Substitutions in a nanobody against an Iodobacter RelE/ParE family toxin

The target was a type II toxin-antitoxin system RelE/ParE family toxin from Iodobacter.

Target sequence: MRLELTQQALSDMQSHAVQYQQQAPELTERFLAELMHGFKLIESIPTAFQLIDETRRRYVVRGFPFLLLYRVDMVNEVVYLLRVYHQRQSYH

Starting nanobody, numbered sequentially along the chain: QVQLQESGGGLVQPGGSLRLSCAASGSVSDDWAFGWYRQDPGKGRELVALIYNPELTYYAGSVKGRFTISRDNAKNTVYLEMSSLKPEDTAVYYCNAADVSLGRPTERFWGQGTQVTVSS

Structure prediction before any mutation:
């Protein structure tokens, strides 16, 4: 299934990459690689991960305290990545 | 075993253009993602551009609209087309590859880097 990132998700990814670059630069490239591994999982098995409400799902990024929030559009056969956020961050 | 070799760096005037190439040797597939990073002396590497697939690319805000990442799978080569270059784009540029295939740990590879210098 095709994956599309919203502008907010792209902005989230940029913000977290910048934060790693400033605070733990050795982790930036690894974080992005594990993020893209998550993209691959979501594309391949989009309904495998936990529903958080009627339409949205979340995936825990492997080895990092971040979540991918996404929804599946079965009619258009596309997955929309909505947010990339830290586990301790409440998202509404 | 994958090796990455960058080329196309050099000295250019502000406003000029360069095309960086990253040739991957070894077995790569569509399950590989590629990126360009750059490094100022004494600092860590920062993300410049990332290509997950032809329709999913990402650019750092400082280069968006000026740089374009692309991939030629037939040649196992990733490109960074840079235009409207500024002195702050001066850095060593590194190609990165990540094998994000399912069912195994992510493997990551770096090239040796190519110098880009933008000077008036």
């Amino acid at each position: 299934m095709r994956l599309e990132l919203t502008q907010q998700a792209l902005s989230d990814m940029q913000s977290h990459a910048v934060q790693y670059q400033q605070q733990a630069p050795e982790l930036t490239e690894r974080f992005l690689a594990e993020l893209m591994h998550g993209f691959k999982l979501i594309e391949s098995i989009p309904t495998a991960f936990q529903l958080i409400d009627e339409t949205r799902r979340r995936y825990v990024v492997r080895g990092f305290p971040f979540l991918l929030l996404y929804r599946v559009d079965m009619v258009n056969e596309v997955v929309y990545l909505l947010r990339v956020y830290h586990q301790r961050q409440s998202y509404h | 075993q994958v090796q990455l070799q960058e080329s196309g760096g050099g000295l250019v005037q502000p406003g000029g253009s360069l095309r960086l190439s990253c040739a991957a040797s070894g077995s790569v597939s569509d399950d590989w993602a590629f990126g360009w990073y750059r490094q100022d002396p004494g600092k860590g590497r920062e993300l410049v551009a990332l290509i997950y697939n032809p329709e999913l690319t990402y650019y750092a805000g400082s280069v968006k609209g000026r740089f374009t990442i692309s991939r030629d799978n037939a040649k196992n080569t990733v490109y960074l087309e840079m235009s409207s270059l500024k002195p702050e784009d001066t850095a060593v540029y590194y190609c990165n590859a990540a094998d994000v295939s399912l069912g195994r740990p992510t493997e990551r590879f770096w090239g040796q880097g190519t110098q880009v210098t933008v000077s008036s």

All structures and outcomes were computed, not measured, with each effect drawn from comparing predicted interfaces.

The first design substituted R to Q at position 108, in CDR3. R108 lay against the target's helical residues E29, R30 and A33 and formed a salt bridge with E29. The variant's predicted grip was far looser than before, and it could not be placed reliably on the target. Glutamine is shorter and uncharged, so losing the salt bridge was the likely cause. The starting design remained the parent.

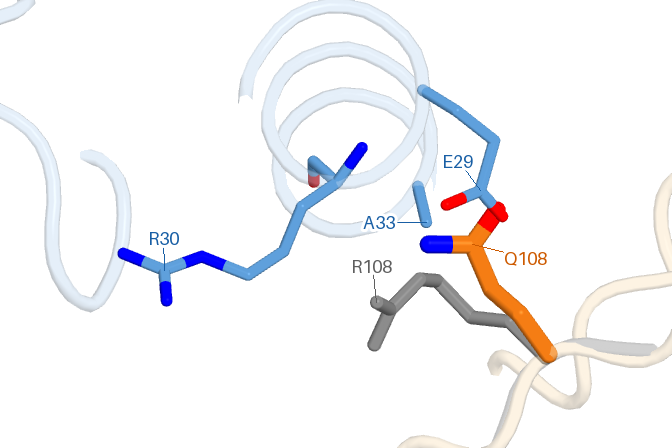
R to Q at 108, overlaid on the parent's pose near target E29, R30 and A33, with the old side chain gray, the new one orange and target residues blue. Throughout, dashed lines are the polar contacts of just the one model drawn; the text goes by what most predictions agree on, which may be fewer bonds.

Next came Y to L at position 58, in CDR2, where the tyrosine rested against Q14 on a target helix. Predicted binding worsened, and the binder's position became uncertain. Leucine is hydrophobic but may have lacked the reach and flat face of an aromatic ring. It was not kept.

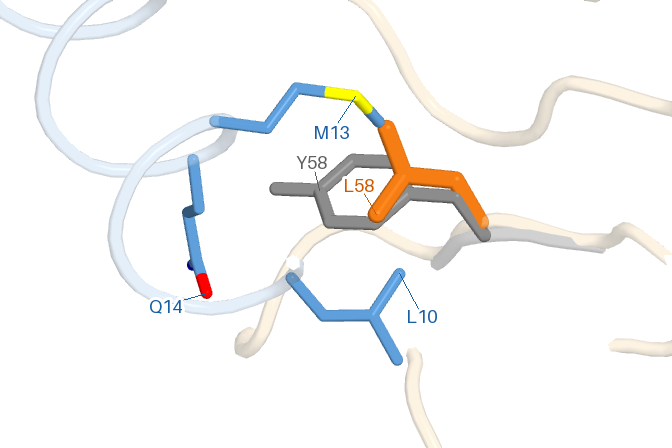
Y to L at 58, overlaid on the parent's pose near target M13 and Q14.

The third design combined D to L at position 31 in CDR1, Y to N at 58, and L to I at 102 in CDR3. D31 formed a salt bridge with target K40, Y58 met Q14, and L102 touched K40 and L41. Carrying these, the binder was expected to attach far less firmly, and no dependable pose emerged. A charge pair and a ring were removed together, so no single substitution could be blamed from this design. All were dropped.

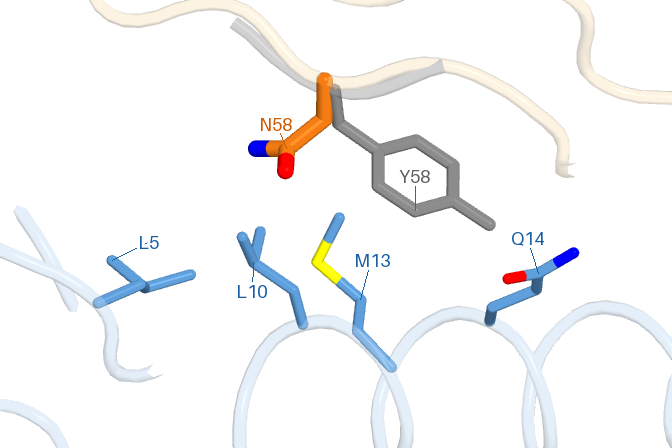
Y to N at 58, overlaid on the parent's pose near target L10, M13 and Q14.

Another design made D to E at position 31, L to W at 50 and Y to H at 52. D31 paired with target K40, and in CDR2, L50 touched target M36. Y52 covered target M36, F39, K40 and E43, hydrogen bonding to E43 and the K40 backbone. The modelled complex bound far less tightly than the parent's, with no settled arrangement. Glutamate preserved the charge, but tryptophan may have crowded M36, and histidine offered less hydrophobic surface. The parent stood.

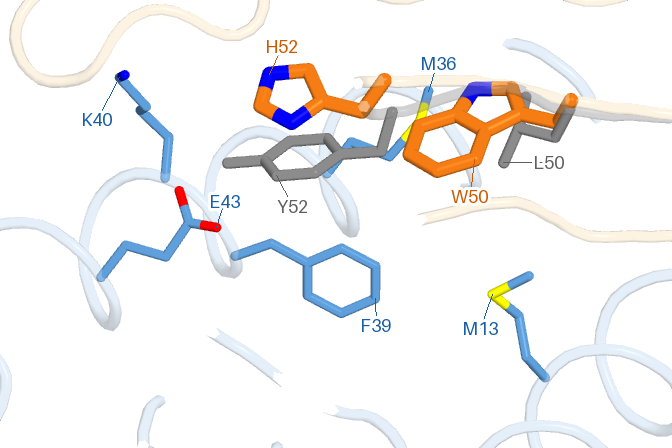
Y to H at 52 and L to W at 50, overlaid on the parent's pose near target M36, F39, K40 and E43.

Y to G at position 58 was then paired with T to I at 106, in CDR3. Y58 contacted target Q14, while T106 hydrogen bonded to target E34 and the loop residue R62. The binder's predicted hold was much weaker and its placement unclear. Glycine has no side chain and isoleucine no hydroxyl, so either loss could have mattered. Neither substitution was retained.

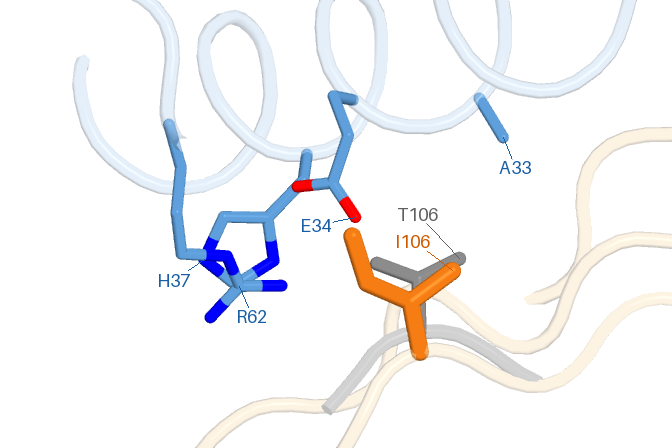
T to I at 106, overlaid on the parent's pose near target E34 and R62.

The sixth design substituted L to P at position 56, a CDR2 leucine that leaned on L5 in a target strand. With proline in place, the binder was predicted to underperform the parent by a wide margin, and its pose was unreliable. Proline reaches less far and restricts the backbone, which probably disturbed this hydrophobic contact. Leucine stayed.

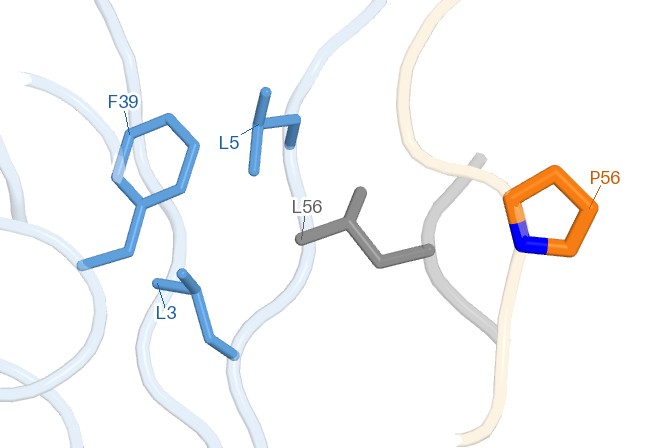
L to P at 56, overlaid on the parent's pose near target L5 and F39.

L to Q at position 56 altered the same contact with target L5. The variant's computed grip was far looser, again without a trustworthy pose. Glutamine has ample length but a polar tip, which suggested that this patch needed a nonpolar partner. It was discarded.

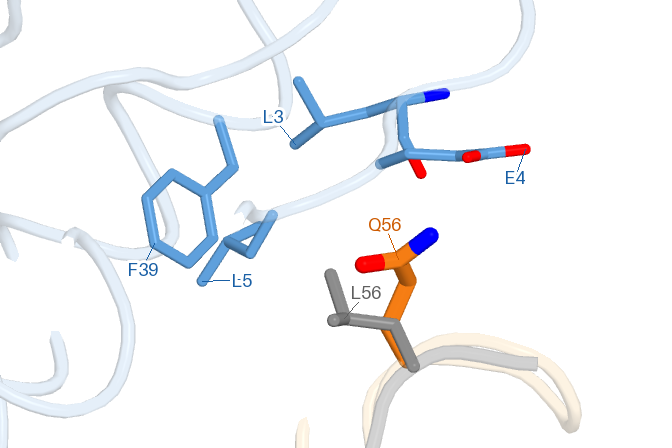
L to Q at 56, overlaid on the parent's pose near target L5 and F39.

The next design made D to I at position 31, Y to N at 52 and E to V at 55. D31 paired with target K40, Y52 spanned the helix from M36 to E43, and E55, in CDR2, had no steady partner. Predicted binding worsened greatly, leaving the binding mode unresolved. Losing the salt bridge or the broad ring could explain this, though the effects were not separated. The parent was unchanged.

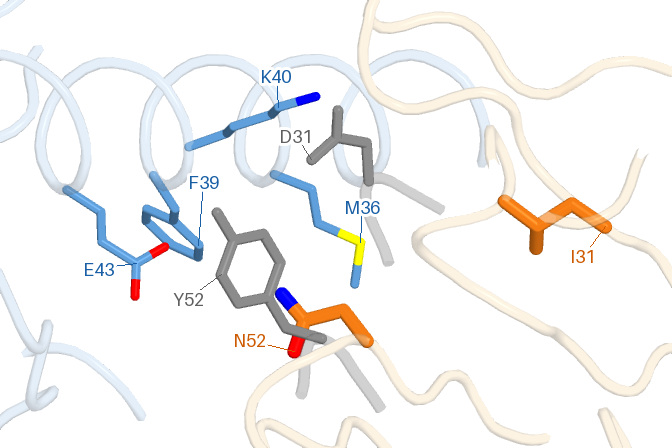
Y to N at 52 and D to I at 31, with target M36, F39, K40 and E43.

Y to F at position 52 was tried with L to V at 56. Y52 made hydrogen bonds to target E43 and the K40 backbone, and L56 touched target L5. Carrying both, the binder was expected to attach much less firmly, and it found no convincing position. Phenylalanine lacks the hydroxyl and valine is a carbon smaller, so even conservative trimming seemed costly in at least one place. Both were set aside.

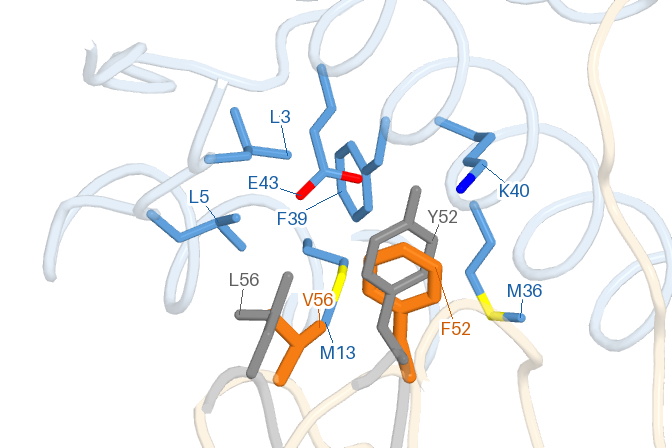
Y to F at 52 and L to V at 56, with target L5, F39, K40 and E43.

The tenth design made Y to N at position 58 alone, replacing the ring beside target Q14. The modelled complex bound far less tightly than the parent's, and its geometry was uncertain. This substitution was therefore enough to account for the third design's decline, leaving its companions there unjudged. A small polar side chain apparently could not replace the ring, so tyrosine stayed.

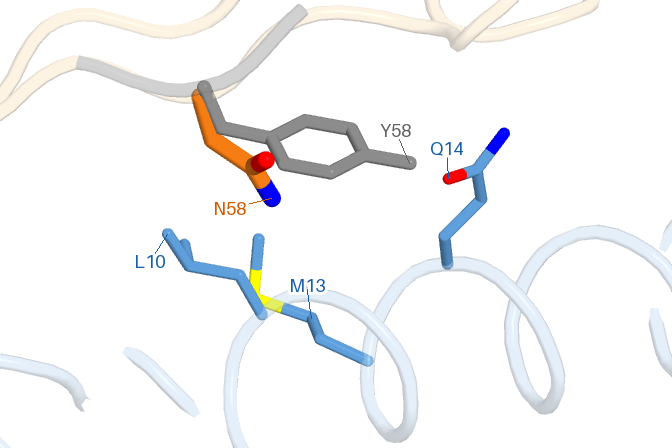
Y to N at 58, overlaid on the parent's pose near target M13 and Q14.

In CDR3, V to N at position 100 was combined with R to Y at 104 and T to H at 106. V100 touched target M36 and H37, the R104 backbone hydrogen bonded to target R62, and T106 bonded to E34 and R62. The predicted hold was far weaker, with no clear docking position. A polar group beside M36 or the new rings near R62 may have been responsible. None was carried forward.

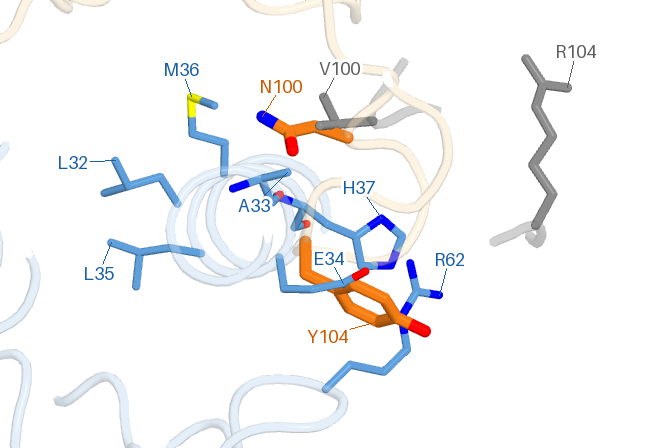
V to N at 100 and R to Y at 104, overlaid on the parent's pose near target M36, H37 and R62.

E to R at position 55 reversed the charge of a residue with no steady target contact. With arginine in place, the binder was predicted to outperform the parent. R55 sat close to R2 in a target strand, a like-charge pairing that would normally repel, so the contacts did not explain the gain. This design became the parent.

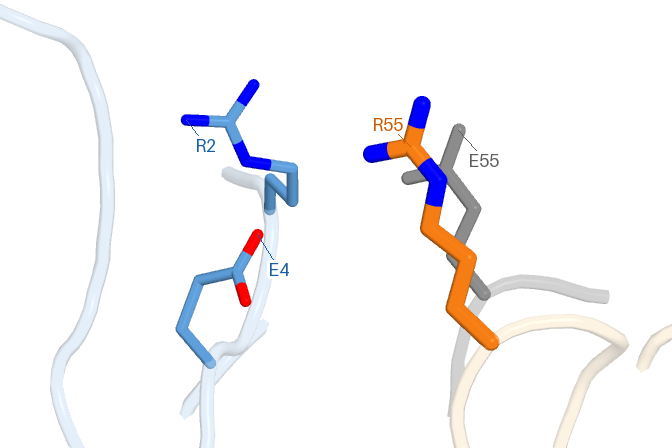
E to R at 55, with target R2 and E4.

The following design made T to P at position 57, Y to W at 58 and T to P at 106. In the new parent, T57 had no steady contact, Y58 lay against target M13 and Q14, and T106 hydrogen bonded to target R62. The variant's predicted grip was much looser, and its pose was in doubt. The prolines may have constrained their loops, or the larger ring may have lacked room. The parent was kept.

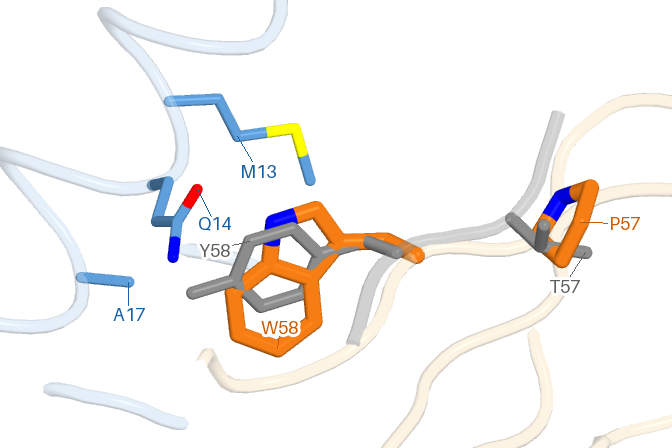
Y to W at 58 and T to P at 57, overlaid on the parent's pose near target M13, Q14 and A17.

T to P at position 57 and Y to W at 58 were then made with T106 intact, replacing only the uninvolved threonine and the ring against target M13 and Q14. Predicted binding worsened greatly, once more without a reliable pose. The decline thus did not require proline at 106, and the CDR2 pair seemed to fit poorly in this setting. It was not adopted.

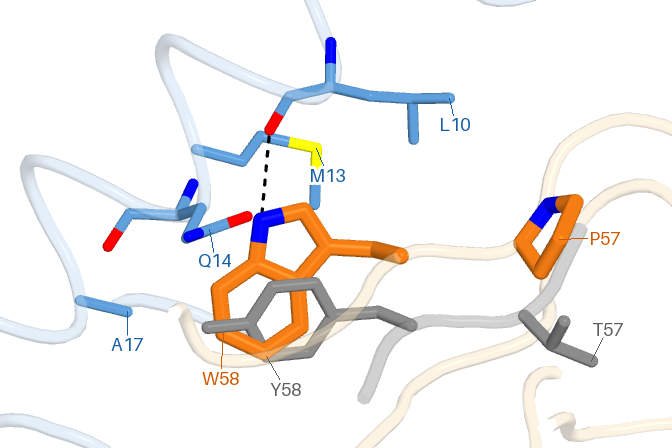
Y to W at 58 and T to P at 57, with target L10, M13, Q14 and A17.

The fifteenth design combined L to I at position 56, T to P at 57 and Y to W at 58. L56 touched target L5 and F39, T57 had no regular partner, and Y58 met M13 and Q14. Carrying all three, the binder was expected to attach more firmly than the parent.

I56 kept L5 and F39 and added M13, while P57 only grazed L10 and M13. W58 spread across target M13, Q14, A17, V18, T28 and L32 and hydrogen bonded to the Q14 backbone. The pose shifted: binder Y37 gained a hydrogen bond to target E29, and Y59 and K64 engaged Q14, while binder R45 and E46 left Q21 and L47 left L32. Only isoleucine distinguished this design from the previous one, so it made the difference in this context. Its branching near the backbone may have let the loop seat tryptophan between the helices. All three substitutions entered the parent.

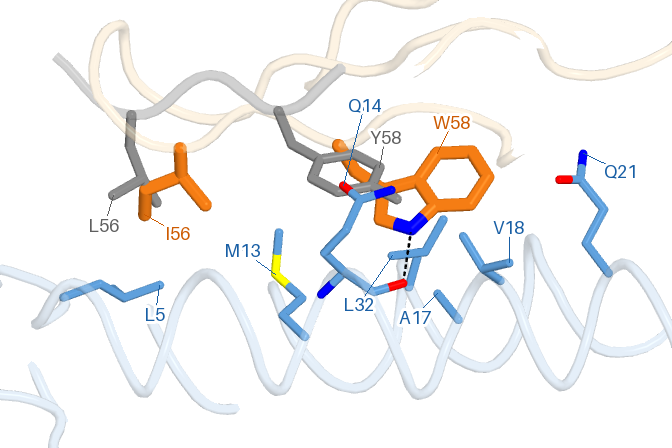
Y to W at 58 and L to I at 56, with target L5, M13, Q14, A17, V18 and L32.

Next were Y to G at position 52, P to G at 57 and S to G at 101. Y52 lay against target M36 and F39, P57 brushed L10 and M13, and the S101 backbone, in CDR3, hydrogen bonded to H37. The modelled complex bound far less tightly than the parent's. G52 retained only faint contact with M36, and G101 lost the H37 bond. G57 gained a backbone bond to Q14, and binder L47 and V100 picked up contacts, but these did not compensate. Lost ring packing and more flexible loops were plausible causes, and the glycines were dropped.

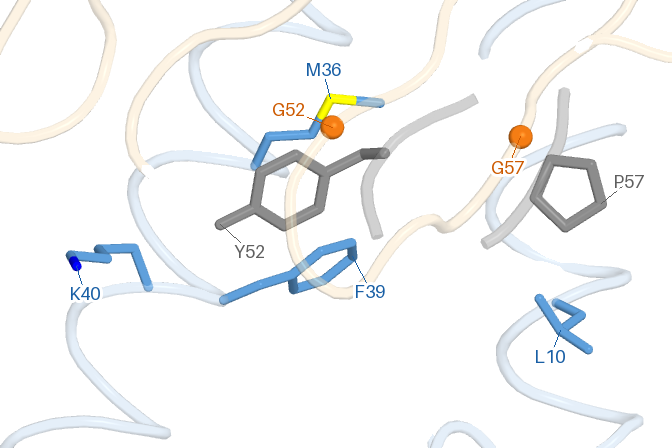
Y to G at 52 and P to G at 57, with target L10, M36 and F39.

L to G at position 102 was paired with R to S at 104. The L102 backbone hydrogen bonded to target R62, while R104 pressed against the like-charged target R30. The binder's predicted hold was stronger. G102 kept the R62 bond and S104 made a backbone bond to target E34, although binder A33 lost contact with target M36. Relief of repulsion from R30 probably helped, and glycine may have eased the loop's turn, but neither was tested alone. Both were kept.

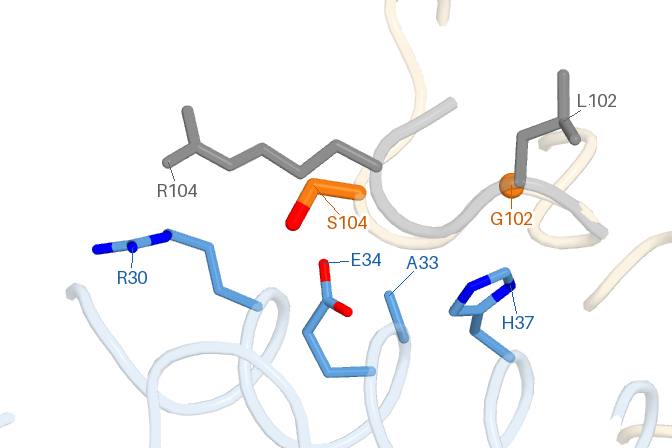
R to S at 104 and L to G at 102, with target R30, A33, E34 and H37.

This last design was the best overall, with a confidently modelled interface and far better predicted binding than the start. It carried R55, I56, P57, W58, G102 and S104.

Final sequence: QVQLQESGGGLVQPGGSLRLSCAASGSVSDDWAFGWYRQDPGKGRELVALIYNPRIPWYAGSVKGRFTISRDNAKNTVYLEMSSLKPEDTAVYYCNAADVSGGSPTERFWGQGTQVTVSS

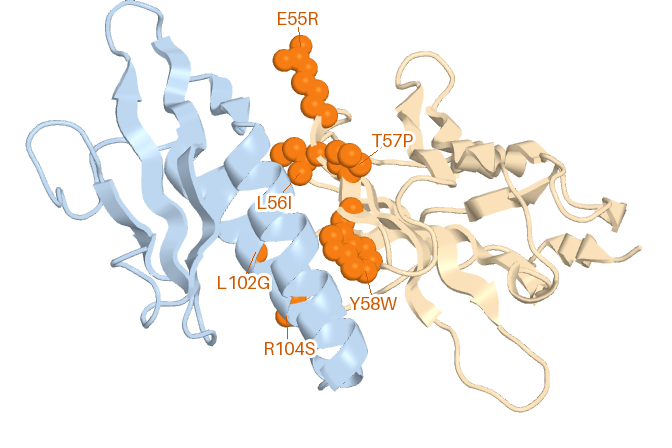
The final complex, with the target pale blue, the binder pale orange and side chains that differ from the start as orange spheres.

For this target, the predictions favor a hydrophobic CDR2 with charged partners nearby. Binder L50, Y52 and V100 covered target M36, with Y52 extending to F39. Position 56 suited a full-sized aliphatic side chain against target L5 and F39, and position 58 an aromatic ring by M13 and Q14. Tryptophan there was favored only together with I56 and P57. Binder R108 supplied a positive charge for target E29, which binder Y37 also hydrogen bonded, and D31 supplied a negative charge for K40, though it was never changed alone. CDR3 favored small residues at 102 and 104, with backbone bonds from this loop to target H37, R62 and E34. R55 was preferred without a clear structural reason.

The predictions argue against neutralizing position 108, placing proline or a polar group at 56, or removing the ring at 58. More tentatively, they disfavor shrinking Y52 or setting a positive charge beside target R30. They also favor judging neighboring loop substitutions together, since the same pair fared very differently depending on the residue next to it.